Nanobody substitutions against chromophore lyase CpcT/CpeT 2

Target, chromophore lyase CpcT/CpeT 2 from Gloeobacter violaceus: MSSHNLVTLVSWLAGDFSNREQAWDAPAFFSHIRLCMRPLPWQVFEGYGLYSEQADDYDWAHPYRIVVLNLVEQPDGIIECRNYALKDTAPYLGAAREAERARLHRLTPEQLEPLPGCTFLFKREGSLFRGRVRPGKGCRVFRKGRDTYLDGEATVSADYYKSIDRGRDLESDEQVWGSVSGPFHFTKQVDFAPEVLALARP

Starting nanobody, numbered sequentially along the chain: EVQLVESGGGLVQPGRSLTLSCAASGFISIKDIMGWYRQAPGKQRELVAAIRGSGTLYADSVKGRFTISRDNAKNSIYLQMNSLRPEDTALYYCARSEFLEYFQFVVWGQGTQVTVSS

Computed backbone of the complex, before any changes:
């Protein structure tokens, strides 16, 4: 039986999001980004999964980041958001926004590559969840000739999703890539929580 | 690689003013984000103010008190800090951020200490 907090977090994440107000208010510092996180069939993970596509609004048909997520609550109440890469993204571009989720219904675990160092750890804090990449510097990214690790943070509520990525040099911990203007502030444009709640009725 | 050198920090009394300067060793495009960030002991580095072209962005805690400006001829940015408070005490860093191939890269200065003490 899934906990109330697990179902709540997955439901709050399940949406097609935009930072439109932020991009409108501060266009020199924030591009208009679309982030669509669509619930996966239960059988992909024998549990809660999300298929995530991120793109610029003017070019949302060509997402620049795709990730598959499996959310699992641990006995201590921490919710792991486990990250997977698709081995081949081309067949799935745009699948998050399909009305019937036809391609997502055919997704199988064999098409996924786990990224265990990139797991986000979420904890409920009152009316929101706070998440951060697990410690250990295991989410490695090679950029601009440097070995770096992702130091990512997220805040999730019923009303919004905030995220910030900071890439740090492996040796010095100094930020060398990522945002210096503050987190993206996403709000839902389309709500997919009903698809999550349908799964929560075992 | 662009190098950034901050100056102008010091010890000041609450309510007083201070101007920080940051000089860049190389060309800075108007498309780059330049900014001031601060880090108090035991805390994360946080945005204070940023400038890109004619656009500016300020942390809520400094709005109305701090002003960022740029002098392209001197390849420099400034932070005018008015009505200083003890909670403004921190190491202040200058940073330059550029966008290359959908990635945002960051270079930091060494920092200049500001201490506001009653």
């Amino acid at each position: 039986m899934s906990s109330h907090n697990l179902v709540t977090l997955v439901s709050w994440l399940a949406g097609d999001f935009s930072n439109r107000e932020q991009a409108w208010d501060a266009p020199a510092f924030f591009s208009h980004i679309r982030l669509c996180m669509r619930p996966l069939p239960w059988q992909v993970f024998e549990g809660y999964g999300l298929y995530s596509e991120q793109a610029d609004d003017y070019d949302w048909a060509h997402p620049y980041r795709i990730v598959v997520l499996n959310l699992v609550e641990q006995p201590d109440g921490i919710i792991e958001c486990r990250n997977y890469a698709l081995k081949d993204t081309a067949p799935y571009l745009g699948a998050a926004r399909e009305a019937e989720r036809a391609r997502l219904h055919r997704l199988t675990p064999e098409q996924l590559e786990p990224l265990p160092g990139c797991t986000f750890l979420f904890k409920r804090e009152g009316s929101l969840f706070r998440g951060r990449v697990r410690p250990g510097k295991g989410c490695r990214v090679f950029r601009k000739g440097r070995d770096t690790y992702l130091d990512g943070e997220a805040t999730v509520s019923a009303d919004y999703y905030k995220s910030i990525d900071r890439g740090r040099d492996l040796e010095s911990d100094e930020q060398v890539w990522g945002s210096v203007s503050g987190p993206f502030h996403f709000t839902k444009q389309v709500d997919f929580a009903p698809e999550v709640l349908a799964l929560a009725r075992p | 690689e662009v190098q950034l050198v901050e100056s102008g920090g010091g010890l000041v009394q609450p309510g007083r003013s201070l101007t920080l300067s940051c000089a860049a060793s190389g060309f800075i495009s108007i498309k780059d984000i330049m900014g001031w960030y601060r880090q108090a002991p035991g805390k994360q580095r946080e945005l204070v103010a940023a400038i890109r072209g004619s656009g500016t962005l300020y942390a809520d805690s400094v709005k109305g008190r701090f002003t960022i400006s740029r002098d392209n001829a001197k390849n420099s940015i400034y932070l005018q800090m008015n009505s200083l408070r003890p909670e403004d005490t921190a190491l202040y860093y200058c940073a330059r951020s550029e966008f290359l191939e959908y990635f945002q890269f960051v270079v930091w200065g060494q920092g200049t200490q500001v201490t506001v003490s009653s």

All structures and outcomes here are computed predictions, and none has been tested experimentally.

1. The first candidate, Y102R/F105Y, was predicted to bind more tightly than the starting nanobody. In CDR3, Y102 had made no steady contact, whereas R102 formed a salt bridge with target D56 and lay against target Y64. Binder F105 had touched target K144, and the tyrosine also reached target R143 and W177. Either set of new contacts could explain the gain, and both substitutions were carried forward in the running best.

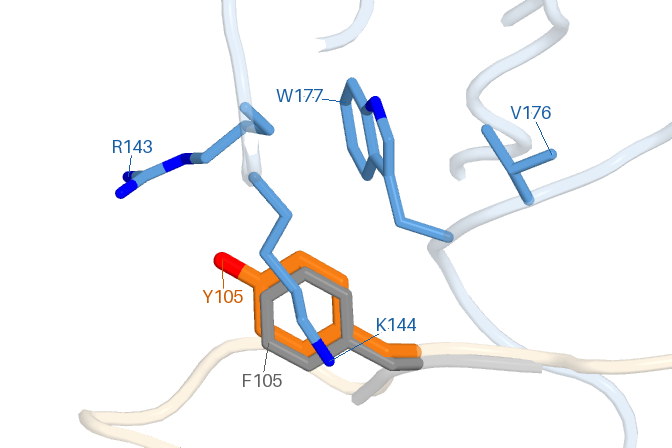
F105Y is shown with the old side chain in gray, the new one in orange, and target R143, K144, V176 and W177 in blue. Dashes in these pictures mark polar contacts in a single prediction; some don't hold up in repeat predictions, and the text doesn't count them.

2. A50L/F103Y was predicted to be neutral and was not kept. In CDR2, L50 retained alanine's contact with target F29 and added target S181, but binder L47 and L57 lost S181, suggesting an exchange of contacts with little net gain. In CDR3, Y103 rested against target R143 as phenylalanine had.

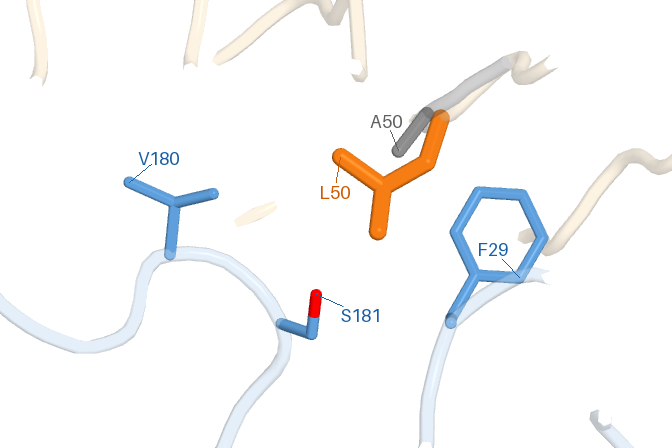
A50L is shown beside target F29, V180 and S181.

3. With L57M/V106W, predicted affinity fell sharply. In CDR2, M57 added target F30 to leucine's partners, target F29 and S181. In CDR3, W106 kept valine's contacts with target V176, W177 and V180, reached Q175 and S179, and hydrogen-bonded to the G178 backbone. However, binder Q104 and W108 lost packing along that same target loop. The bulky indole may have disturbed its neighbours, although neither substitution was tested alone.

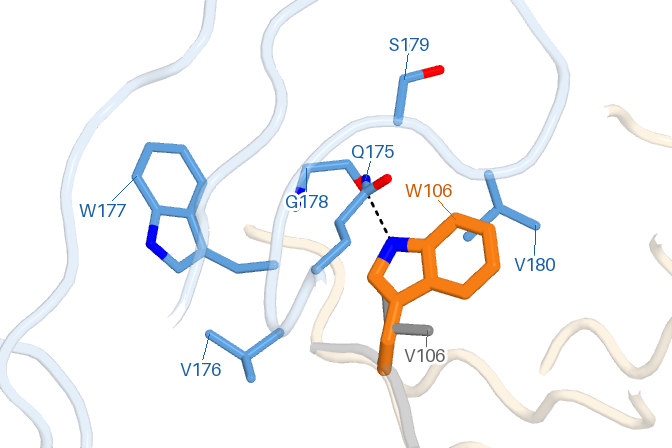
V106W is shown along target residues Q175 to V180.

4. T56M/R102K left predicted affinity about level, and the running best stood. Binder K102 reproduced arginine's salt bridge to target D56 and its packing against target Y64, so either long, basic side chain appeared to fit. CDR2 position 56 only grazed target F29 before and after.

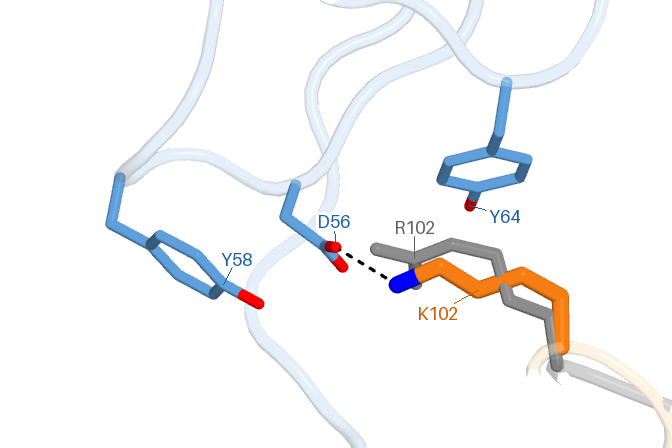
R102K is shown with target D56, Y58 and Y64.

5. The predicted effect of I51Y/R102V was negative. Binder V102 gave up target D56 and Y64 for a marginal contact with target R143, while binder Y105 lost its packing against target R143 and K144. A short, nonpolar side chain probably could not replace one able to engage the aspartate. CDR2 position 51 stayed at the fringe of target F29, though its substitution may also have contributed.

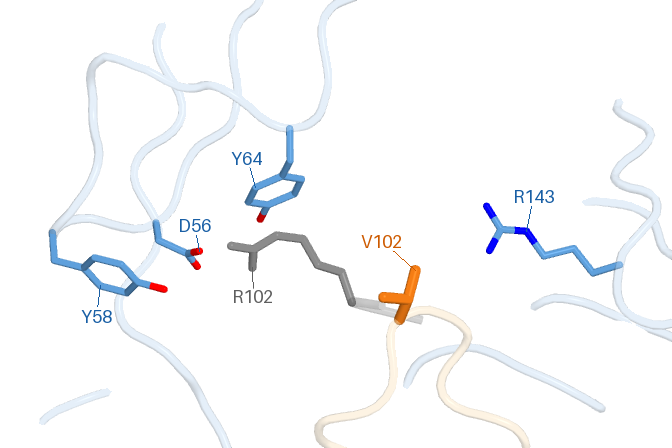
R102V is shown with target D56, Y58, Y64 and R143.

6. The S97W/Y105L candidate was predicted to bind more weakly than the running best. In CDR3, S97 had scarcely met target V180, whereas tryptophan lay against target G178, S179 and V180. Meanwhile, binder Y37 and Q104 lost packing against target V180 and G178, respectively. Binder L105 also gave up tyrosine's close fit with target R143, K144 and W177. Crowding at 97, removal of the ring at 105, or both could have been responsible.

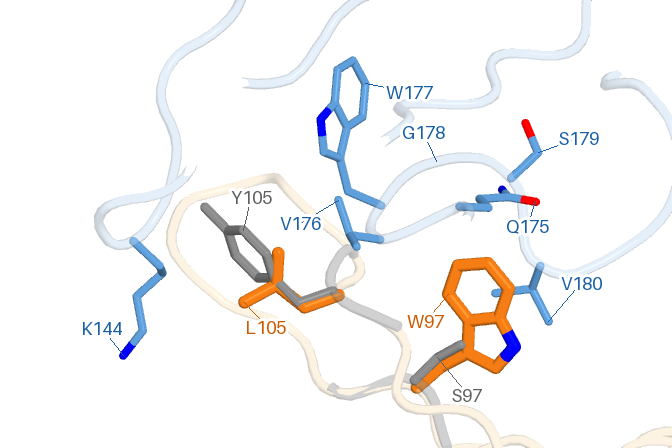
S97W/Y105L is shown with target K144 and Q175 to V180.

7. T56I/S97Y was predicted to be strongly deleterious. Binder position 56 still only brushed target F29. Binder Y97 pressed against target V180, which serine had hardly reached, and again binder Y37 and Q104 lost their packing against that loop. The ring may have shifted the loop from its seat, a cost that new hydrogen bonds from binder Q44 and Q104 apparently did not offset.

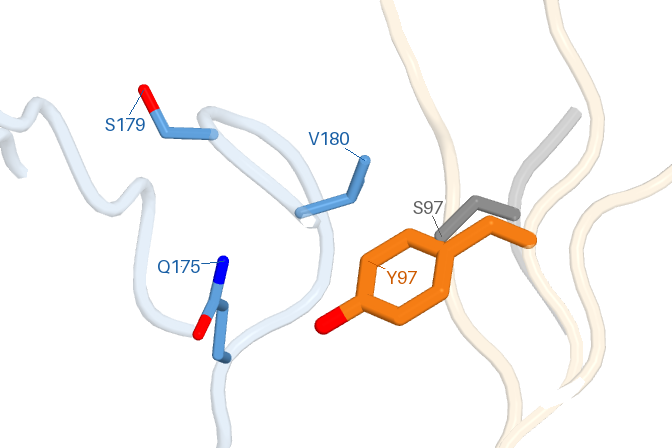
S97Y is shown beside target Q175, S179 and V180.

8. Predicted affinity fell steeply with R102V/V106F. Binder V102 touched target I33 and Y64 but lost the salt bridge to target D56. Binder F106 kept valine's backbone hydrogen bond to target V176, while trading packing against that residue for target Q175. Framework Y37 lost both its hydrogen bond and its packing with target V180. Extra bulk at 106 plausibly compounded the loss at 102.

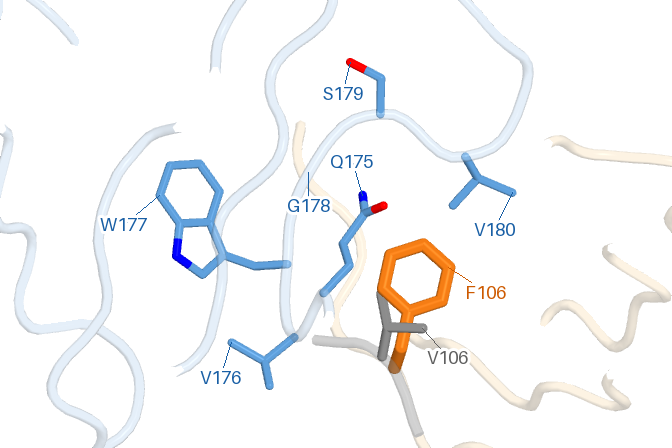
V106F is shown along target residues Q175 to V180.

9. I51M/S97F had a large negative predicted effect. Binder position 51 remained peripheral to target F29. Unlike serine, binder F97 sat firmly against target V180, and binder Q104 lost its packing against target G178. That loss had now accompanied three different aromatic residues at 97, suggesting too little room for a ring, although each came with a second substitution.

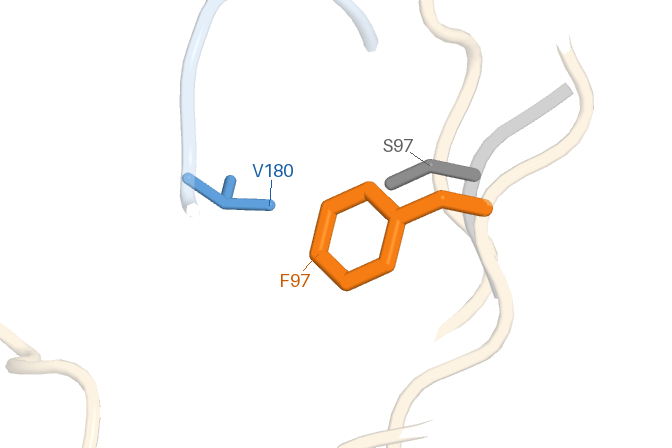
S97F is shown next to target V180.

10. The R52W/Y105R candidate was predicted to bind far more weakly. In the running best, R52 of CDR2 hydrogen-bonded to the backbone of target A28 and lay against A28 and F29, while binder Y105 contacted target R143, K144 and W177. The candidate could not be placed reliably on the target, so there were no trustworthy new contacts to explain the fall.

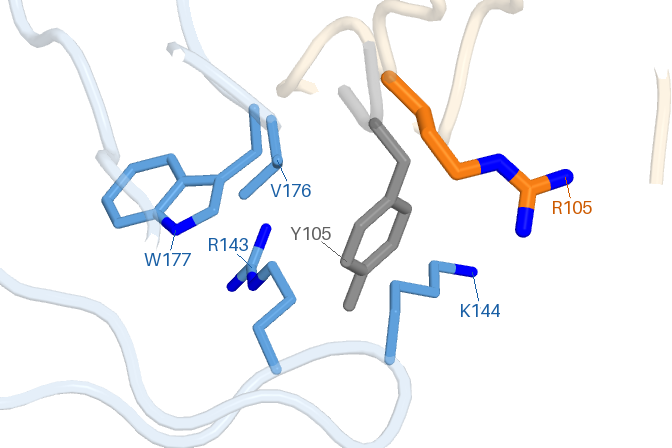
Y105R is shown with target R143, K144, V176 and W177.

11. R102Y/F103I was predicted to be neutral, leaving the running best in place. The restored binder Y102 replaced the salt bridge with a hydrogen bond to target D56 and kept contact with target Y64. Binder I103 retained target R143 and added target W177. Reaching the aspartate with a polar group may therefore matter more than charge, unless F103I masked a cost.

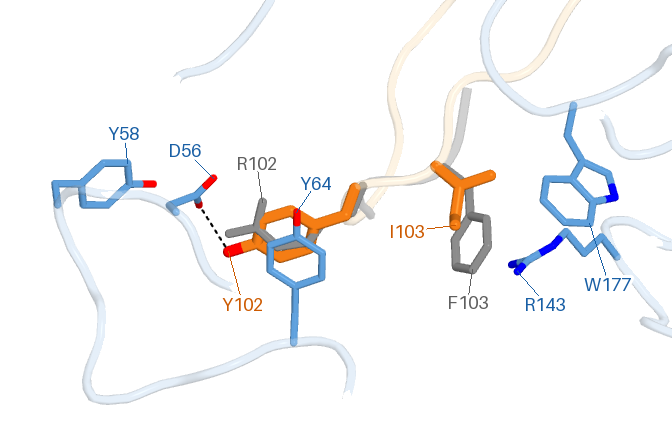
R102Y/F103I is shown with target D56, Y58, Y64, R143 and W177.

12. The predicted effect of G55A/Q104T was negligible, and neither substitution was retained. In CDR2, A55 firmed up glycine's faint contact with target F29. Binder T104 packed against target V180 instead of G178 but kept the hydrogen bond to G178. That bond joined two backbones, which may explain why a different side chain was tolerated.

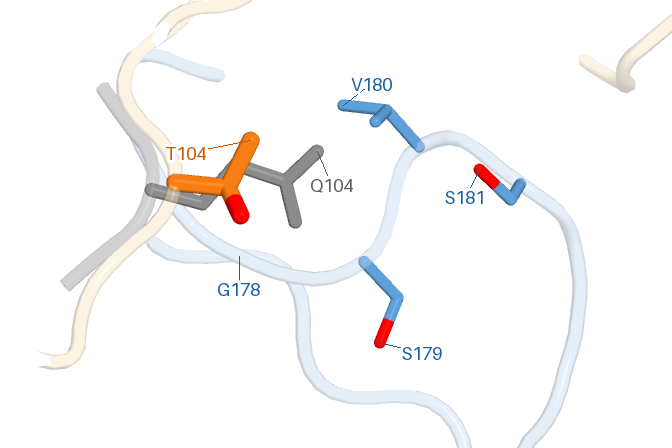
Q104T is shown along target residues G178 to S181.

13. With G53Y/F103I, predicted affinity rose slightly, and this candidate became the running best. In CDR2, Y53 just reached target A28, where glycine had made no steady contact. Binder I103 lay against target R143, as phenylalanine had. Binder V106 and W108 each lost some packing, so the contacts did not explain the small gain.

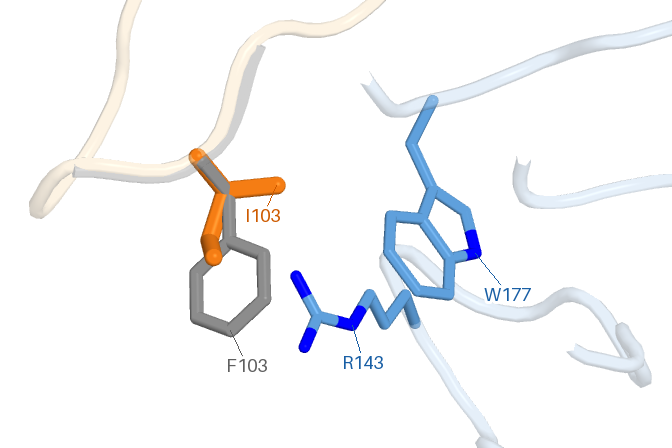
F103I is shown beside target R143 and W177.

14. S97A/L100V was predicted to be beneficial, and both substitutions joined the running best. Before and after, binder position 97 only skimmed target V180, as position 100 did target K144. Elsewhere, binder I33 gained target V180 and binder V106 regained target W177, while binder E98 lost a salt bridge to target K144 and binder W108 lost target V180. The smaller side chains may have let CDR3 settle differently, but their own contacts offered no explanation.

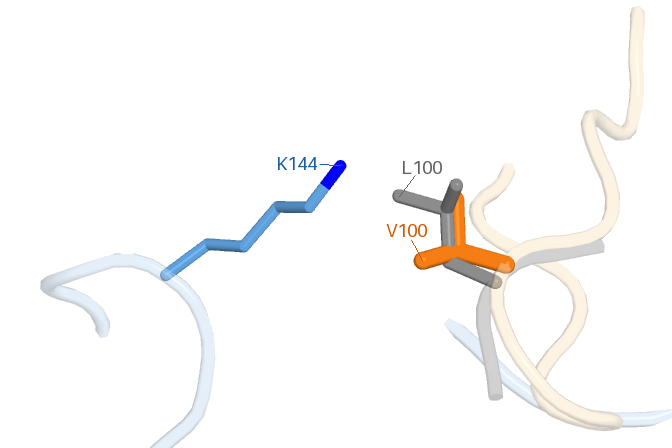
L100V is shown next to target K144.

15. R52Y/G55F was predicted to be deleterious. Binder Y52 still lay against target A28 and F29, and F55 packed against both where glycine had barely reached them. However, arginine's hydrogen bond to the target A28 backbone disappeared, and binder I33, Q104 and V106 lost some packing. The added aromatic contact apparently did not compensate.

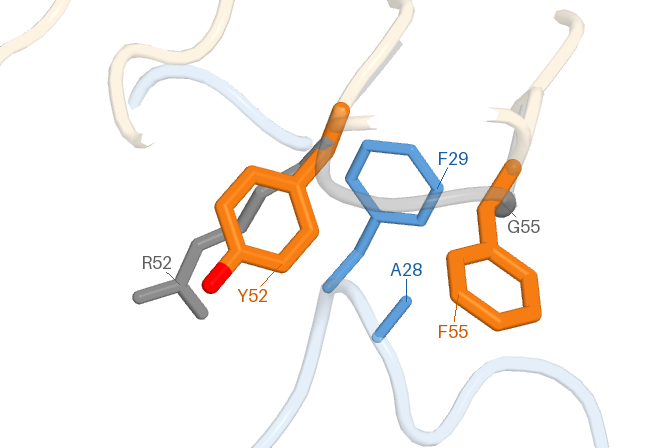
R52Y/G55F is shown with target A28 and F29.

Candidate 14 was the best overall. It carried G53Y/S97A/L100V/Y102R/F103I/F105Y and was predicted to bind far more tightly than the starting nanobody, with a confidently modelled interface.

Final nanobody: EVQLVESGGGLVQPGRSLTLSCAASGFISIKDIMGWYRQAPGKQRELVAAIRYSGTLYADSVKGRFTISRDNAKNSIYLQMNSLRPEDTALYYCARAEFVERIQYVVWGQGTQVTVSS

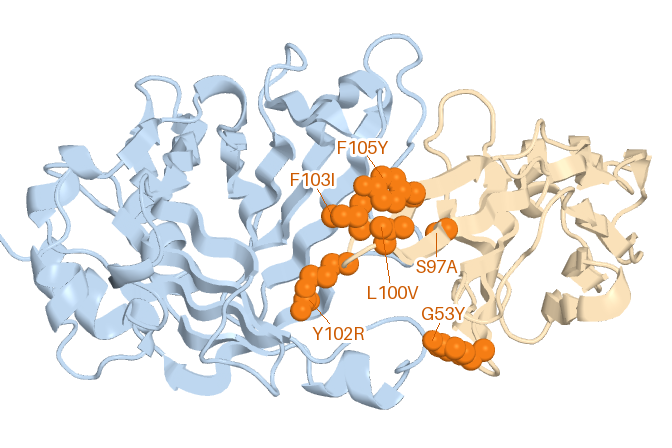
The whole final complex is shown with the target in pale blue, the binder in pale orange, and side chains that differ from the start as orange spheres.

The predictions favor a binder that follows the target loop from E174 to S181 without crowding it. Binder Q104 and V106 pair through their backbones with target G178 and V176. Framework Y37 and W108 hydrogen-bond to the loop's backbone, binder R45 forms a salt bridge with target E174, and binder L47 meets target S181. Small side chains are favored beside this loop, namely alanine at 97 and valine at 106.

Elsewhere in CDR3, the predictions favor a long, polar or basic residue at 102 that reaches target D56 and Y64, isoleucine or an aromatic residue at 103 against target R143, and tyrosine at 105 against target R143, K144 and W177. Around target F29, they favor keeping the binder's hydrophobic I33, A50 and L57, with R52 bonding to the backbone of target A28.

They disfavor aromatic residues at binder positions 52, 97 and 106, valine at 102, and leucine or arginine at 105. Because every candidate carried two substitutions, these preferences at individual positions remain inferences.